# Editing a nanobody against a bacterial putative DNA-binding protein

The nanobody covered a mostly helical surface on its target, a putative DNA-binding protein from bacteria, where small nonpolar patches lay among charged side chains.

Target sequence: MMGKRILEDHDAWMRDDMQYREAYEALEPEFAVAEALVKARSEAGMTQADVAALLGVKQPAVARIEAGKNVSLKTLEKYAKALGRRIKIDLVHI

Starting nanobody: QVQLVESGGGLVQVGGSLRLSCVVSGSSFSDALVGWYRQAPGKRREMVADILSDDSTDYAGSVKGRFTISRDNAKKTSYLQMNNVKPEDTGVYYCRLLSERNYWGQGTQVTVSS

Predicted starting complex, target first:
Amino acid sequence: MMGKRILEDHDAWMRDDMQYREAYEALEPEFAVAEALVKARSEAGMTQADVAALLGVKQPAVARIEAGKNVSLKTLEKYAKALGRRIKIDLVHI
Amino acid sequence: QVQLVESGGGLVQVGGSLRLSCVVSGSSFSDALVGWYRQAPGKRREMVADILSDDSTDYAGSVKGRFTISRDNAKKTSYLQMNNVKPEDTGVYYCRLLSERNYWGQGTQVTVSS
Repeated sequence: MMGKRILEDHDAWMRDDMQYREAYEALEPEFAVAEALVKARSEAGMTQADVAALLGVKQPAVARIEAGKNVSLKTLEKYAKALGRRIKIDLVHI
Repeated sequence: QVQLVESGGGLVQVGGSLRLSCVVSGSSFSDALVGWYRQAPGKRREMVADILSDDSTDYAGSVKGRFTISRDNAKKTSYLQMNNVKPEDTGVYYCRLLSERNYWGQGTQVTVSS
């Protein structure tokens, strides 16, 4: 995220947990993507297997997507649609 | 409360070996992706290896054939065996657990010297 994503716990941890903040800030967009996807699934009350069924793939494939490594925009869109979400992307100043 | 504790880092000579451990508590482990990442000074944190719930693995090209990731679900522990280490392997190594959230350990320093 940022965009919008795994927000309440993330925001609290960014504010209150220095170790979490330092780890998060040291990471590329991969971490931001991973946080958003996992939070969206968690908020929907779904397991990785549930999402895998909606996407027509196996659970390890969902875990790979949720890791945020080399995830295409097309894959992100499919994942978001499976959860009834859409993607919003913002580019923010450093 | 989820905790990831890395250990096994330290000083190692070029060509040597080192084994890192990541012990997880407070979370489901067996269905999670476990990963090892590293960060050298002035560089972005990069993936080194990960292992999925079905034990399938992936490696960065720079460590393939030299490093091995494994997991022991009974001990909620992941291992990174580092063989034939090179100076470019120097950095802080972080354990990652992806389950209901992304969790990170505090990191353990690996320094490769001649």

On the target, Phe31, Val38, Pro60, Ala63 and Ala67 supplied nonpolar surface, interspersed with acidic Glu30 and Glu66 and basic Arg41, Arg64 and Lys69. Numbering is sequential along each chain and follows no antibody scheme.

All structures and binding outcomes here were predicted by computation, and none was measured. Each variant was built from and compared with the baseline, the best design up to that point.

## 1. Asp50Met and Ser56Arg

In the binder's CDR2 loop, Asp50 formed salt bridges with target Arg64 and Lys69, while Ser56 only grazed that arginine. Changing them to methionine and arginine, respectively, was predicted to impair binding. No reliable pose emerged. Removing a negative charge and adding a positive one near two basic residues was probably unfavorable, though neither edit was tested alone.

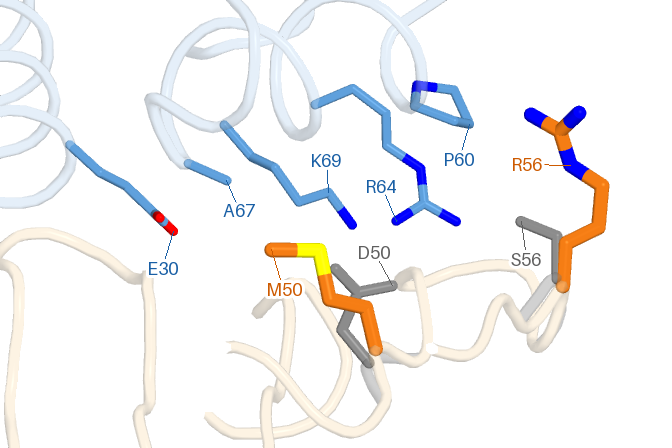
Asp50Met and Ser56Arg overlaid on the earlier pose near target Arg64 and Lys69, with old side chains gray, new ones orange and target residues blue. In every panel, a dashed line is a polar contact in that particular model; only those that persist from model to model count as bonds in the text.

## 2. Leu98Ile

Leu98, in the binder's CDR3, rested against target Val38, Glu66 and Ala67. Isoleucine here was predicted to be beneficial, and the edit entered the baseline. Ile98 kept the contacts with Glu66 and Ala67 but no longer packed against Val38. Its earlier branching may have suited the local shape, although the contacts alone did not explain the gain.

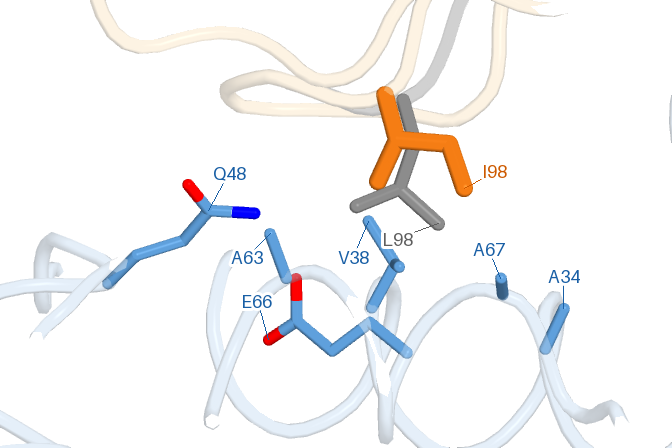
Leu98Ile beside target Val38, Glu66 and Ala67.

## 3. Leu52Asp and Arg96Tyr

The binder's CDR2 Leu52 lay against target Pro60 and Arg64, and its CDR3 Arg96 hydrogen-bonded to the backbone of target Ala67. With aspartate and tyrosine in their places, the variant was expected to be a far weaker binder. It could not be placed with confidence. Lost nonpolar packing, a lost hydrogen bond or both could have been responsible.

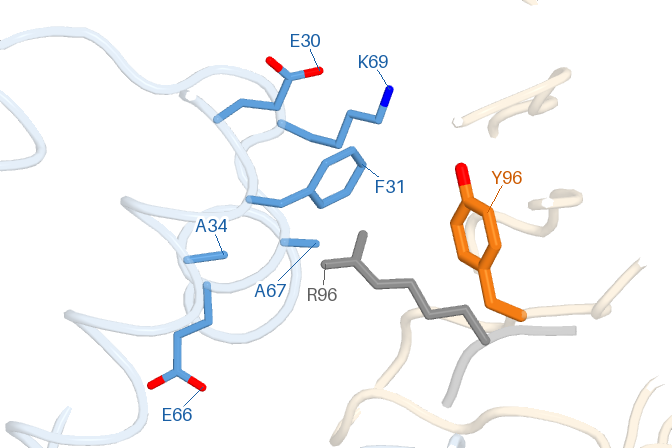
Arg96Tyr near target Glu30, Phe31 and Ala67.

## 4. Asp58Glu and Ile98Thr

Binder Asp58, in CDR2, formed a salt bridge with target Lys69, while Ile98 touched target Glu66 and Ala67. Lengthening the acid and swapping isoleucine for threonine was predicted to be highly deleterious. No dependable pose resulted. Threonine may have been too small and polar, or glutamate may have misplaced the charge; the pair could not be separated.

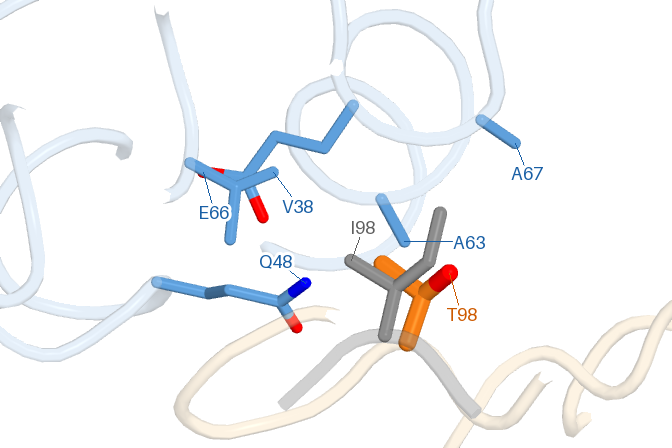
Ile98Thr beside target Val38, Glu66 and Ala67.

## 5. Ser99Ala and Arg101Ala

In CDR3, the backbone of Ser99 hydrogen-bonded to target Arg41, and Arg101 brushed target Val38 and Ser42. Trimming both to alanine was predicted to improve binding, and both edits were carried forward.

Ala99 kept the backbone bond, and Ala101 still skimmed Val38. Elsewhere, binder Asp58 lost its salt bridge to target Lys69, and binder Asn102 lost a hydrogen bond to the backbone of target Ala34. Removing a positive charge in the neighborhood of Arg41 may have helped, but neither edit could be credited individually.

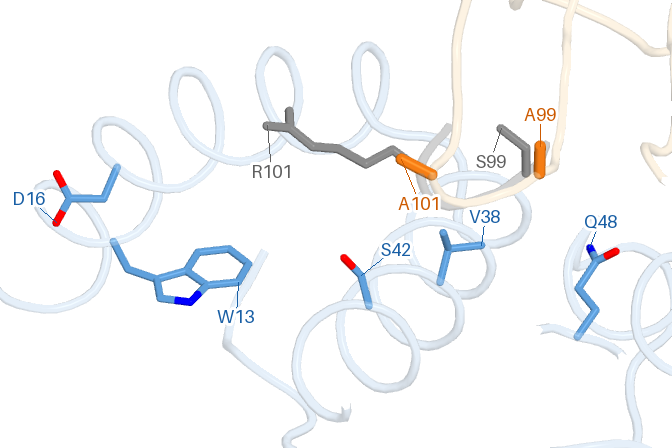
Ser99Ala and Arg101Ala near target Val38, Ser42 and Gln48.

## 6. Leu33His

The binder's CDR1 Leu33 sat against target Ala63. Histidine in its place was predicted to be very harmful. His33 hydrogen-bonded to the Ala63 backbone, the binder shifted, and its Asp58 regained the salt bridge with target Lys69. These polar gains apparently could not make up for leucine's fit against a small nonpolar residue.

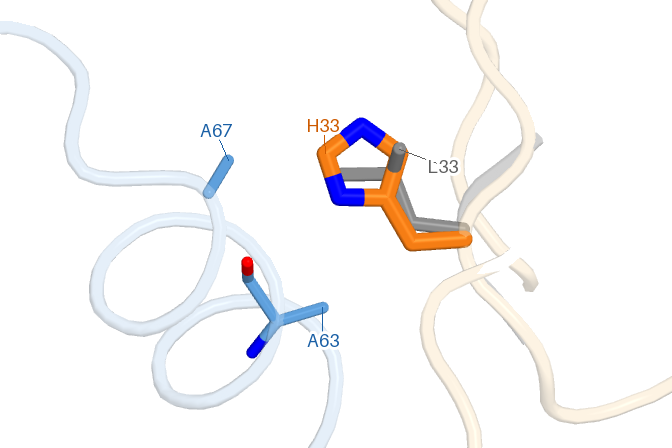
Leu33His near target Ala63 and Ala67, with the old binder overlaid on the new pose.

## 7. Ser53Tyr

Ser53, in CDR2, made a hydrogen bond to target Gln59. The tyrosine variant was expected to be a much weaker binder. The ring packed against Gln59 without that bond, and binder Asp31 lost its own backbone bond to Gln59. Binder Met47 and Asp54 also lost their packing on target Lys69 and Pro60, respectively, although binder Asp50 and Asp58 gained salt bridges to Lys69. The bulky ring probably disturbed a closely fitted region.

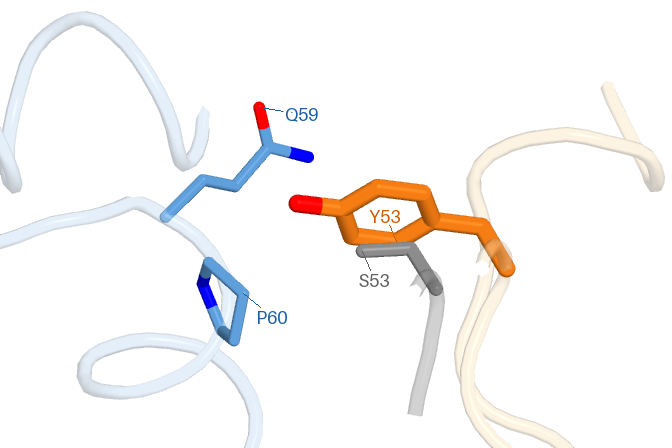
Ser53Tyr beside target Gln59 and Pro60.

## 8. Ser56Leu

Binder Ser56 made only glancing contact with target Arg64. A change to leucine was predicted to be deleterious. The pose moved, yet Leu56 still hardly reached Arg64. The larger side chain seemingly found nothing useful to cover, though the contacts offered no clear cause.

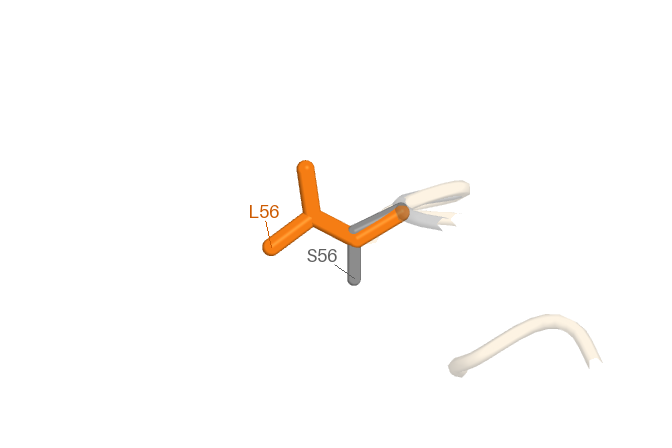
Ser56Leu, with the old binder overlaid on the new pose.

## 9. Ala99Asp and Ala101Val

Binder Ala99 held target Arg41 through a backbone hydrogen bond, and Ala101 lightly touched target Val38. Substituting aspartate and valine was predicted to impair binding severely. No trustworthy pose was found. An acid near arginine might look attractive, but the added charge or bulk may have disturbed this stretch of CDR3.

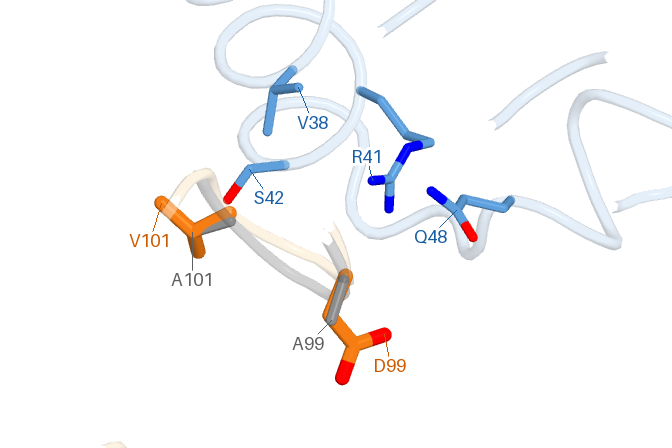
Ala99Asp and Ala101Val overlaid on the earlier pose near target Val38 and Arg41.

## 10. Arg96Pro

In this baseline, binder Arg96 packed against target Phe31 and Ala67 and hydrogen-bonded to the Ala67 backbone. Proline was predicted to be strongly deleterious, and the complex could not be modelled confidently. Proline lacks arginine's reach and hydrogen-bond donors and also constrains the backbone, any of which could have mattered.

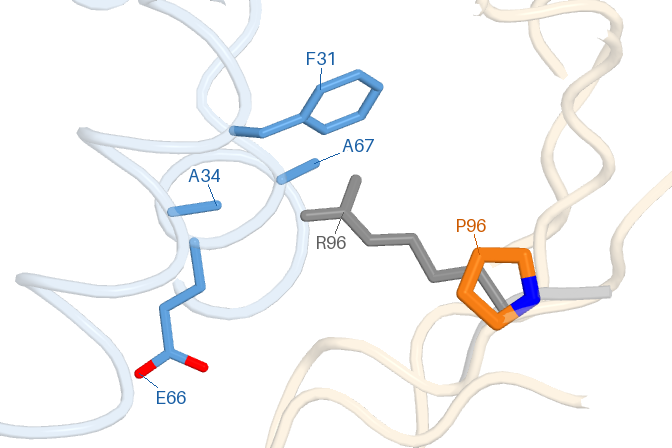
Arg96Pro overlaid on the earlier pose near target Phe31 and Ala67.

## 11. Arg96Ile and Ala99Tyr

These CDR3 edits replaced Arg96, which contacted target Phe31 and Ala67, and Ala99, whose backbone bonded to target Arg41. The result was expected to be a far weaker binder, with no reliable placement. Isoleucine could not supply arginine's side-chain hydrogen bond, and tyrosine may have crowded the loop, but their shares remained unknown.

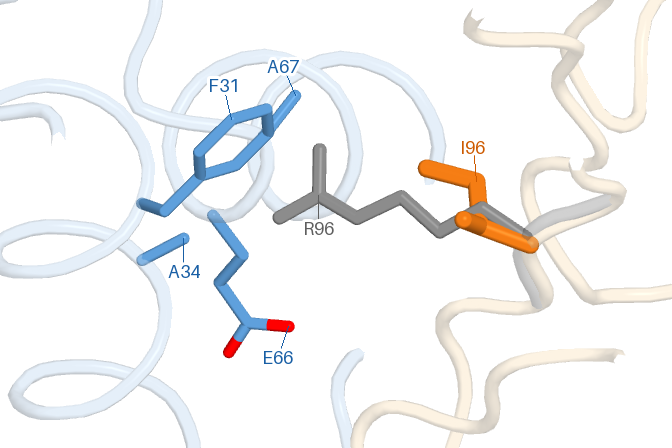
Arg96Ile overlaid on the earlier pose near target Phe31, Ala34 and Ala67.

## 12. Asp54Ile

Asp54, in CDR2, leaned on target Pro60. Isoleucine was predicted to be harmful. It made no consistent target contact, and the pose changed. Binder Leu52 moved its packing from target Arg64 to Ala63, while binder Ser53 and Met47 lost their contacts with target Gln59 and Lys69. New polar links, from binder Asp50 to Lys69 and from the binder's Ser56 backbone to Arg64, apparently did not compensate. Aspartate may have helped hold CDR2 in shape.

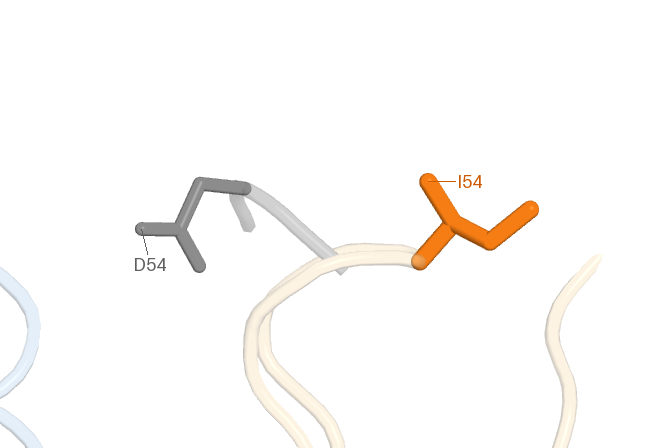
Asp54Ile, with the old binder overlaid on the new pose.

## 13. Ala32Ser

The binder's CDR1 Ala32 had no persistent contact with the target. Serine was predicted to impair binding. It had no such contact either, although binder Asn102 recovered its hydrogen bond to the backbone of target Ala34. The contacts left this outcome unexplained.

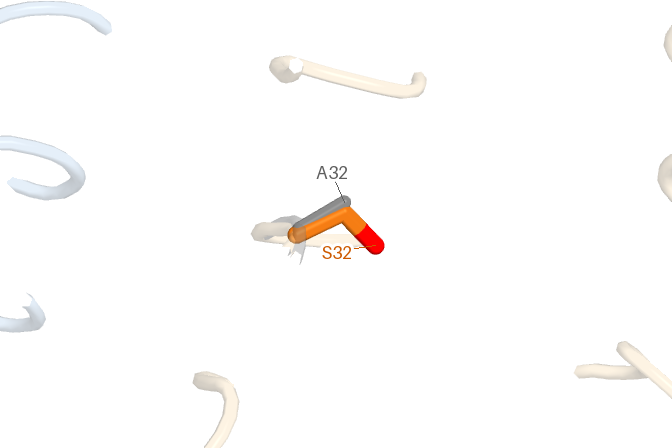
Ala32Ser, with the old binder overlaid on the new pose.

## 14. Asn102Gln

Asn102, in CDR3, packed against target Glu35 and hydrogen-bonded to it. Glutamine was predicted to be helpful and joined the baseline. Gln102 kept a hydrogen bond to Glu35 and added one to the backbone of target Phe31. Target Glu30 also gained packing from binder Tyr37 and a salt bridge from binder Arg96. The extra methylene probably let the same amide group reach both partners.

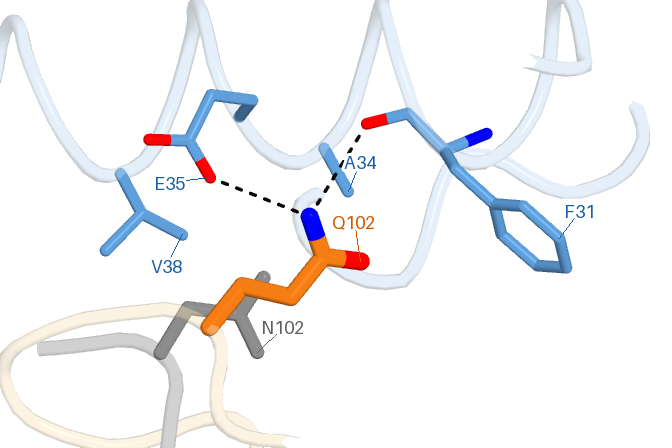
Asn102Gln beside target Phe31, Ala34 and Glu35.

## 15. Leu33Val

Binder Leu33 still rested on target Ala63. Shortening it to valine was predicted to be highly deleterious. Val33 kept that contact, but binder Tyr37 lost its hydrogen bond and packing with target Glu30, and binder Asp54 came off target Pro60. Taken with the histidine variant, this suggested that leucine's length and shape helped seat the wider interface.

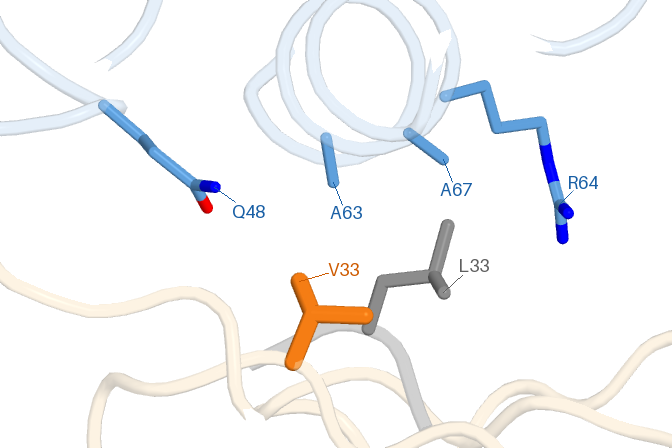
Leu33Val near target Ala63, Arg64 and Ala67.

## 16. Arg96Tyr

Binder Arg96 now combined a salt bridge to target Glu30, packing on target Phe31 and Ala67, and a hydrogen bond to the Ala67 backbone. Tyrosine alone was predicted to impair binding greatly, and no credible pose emerged. A rigid, neutral ring presumably could not fill all these roles. This edit might therefore have sufficed to explain variant 3, leaving the effect of Leu52Asp uncertain.

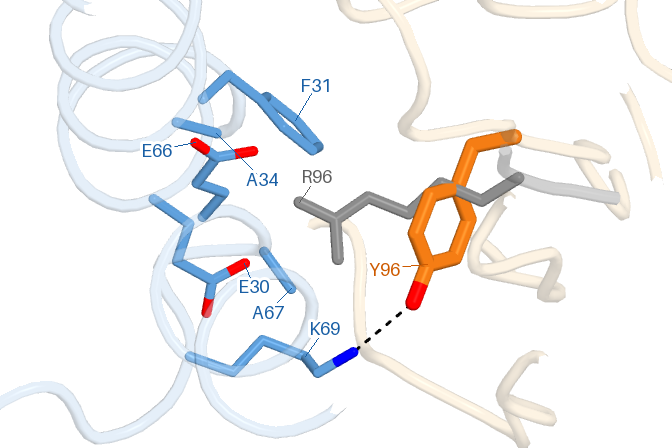
Arg96Tyr beside target Glu30, Phe31 and Ala67.

## 17. Arg96Ser

The same binder arginine, engaging target Glu30, Phe31 and Ala67, was cut back to serine. This variant was expected to be a much weaker binder, and its position on the target was uncertain. Since small and large replacements fared alike, the likely need was for arginine's combination of reach, charge and hydrogen bonding.

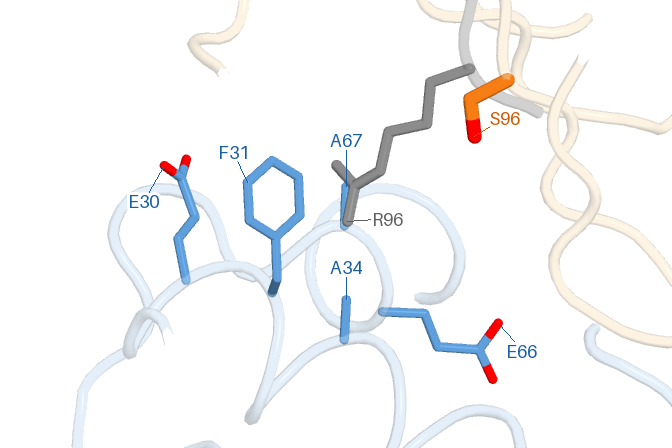
Arg96Ser beside target Glu30, Phe31 and Ala67.

## The final design and what the predictions favor

The best design was variant 14, carrying Leu98Ile, Ser99Ala, Arg101Ala and Asn102Gln, all in CDR3. It was expected to be a far stronger binder than the starting nanobody, and its interface was modelled with confidence.

Final nanobody: QVQLVESGGGLVQVGGSLRLSCVVSGSSFSDALVGWYRQAPGKRREMVADILSDDSTDYAGSVKGRFTISRDNAKKTSYLQMNNVKPEDTGVYYCRLIAEAQYWGQGTQVTVSS

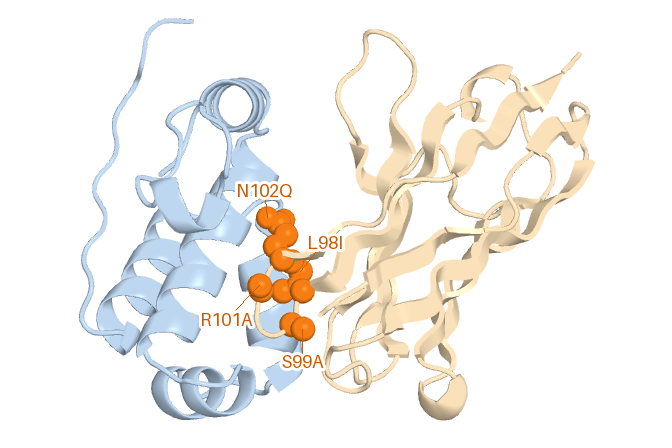
The whole final complex, with the target pale blue, the binder pale orange and side chains that differ from the start as orange spheres.

In CDR3, the predictions favored arginine at position 96, spanning target Glu30, Phe31 and Ala67. They preferred isoleucine at 98 against target Glu66 and Ala67, alanines together at 99 and 101, and glutamine at 102 to reach target Glu35 and the Phe31 backbone.

In the other loops, they favored leucine at 33 over target Ala63, a small hydrogen-bonding serine at 53 for target Gln59, and aspartate at 54 beside target Pro60. Binder Asp50 and Leu52 engaged target Arg64, but were edited only alongside other positions. The framework contributed untested contacts: Tyr37 with target Glu30, Arg44 with target Glu28, Met47 with target Lys69, and Tyr37, Arg45 and Trp104 around target Phe31.

The predictions argued against replacing binder Arg96 or Leu33, and against the larger side chains tried at 32, 53, 56 and the 99 and 101 pair. Extra salt bridges to target Lys69 were a poor guide, since they appeared in several variants expected to be weaker binders. Overall, the predictions favored refining side-chain shape and reach in CDR3 while preserving the fit of CDR1 and CDR2.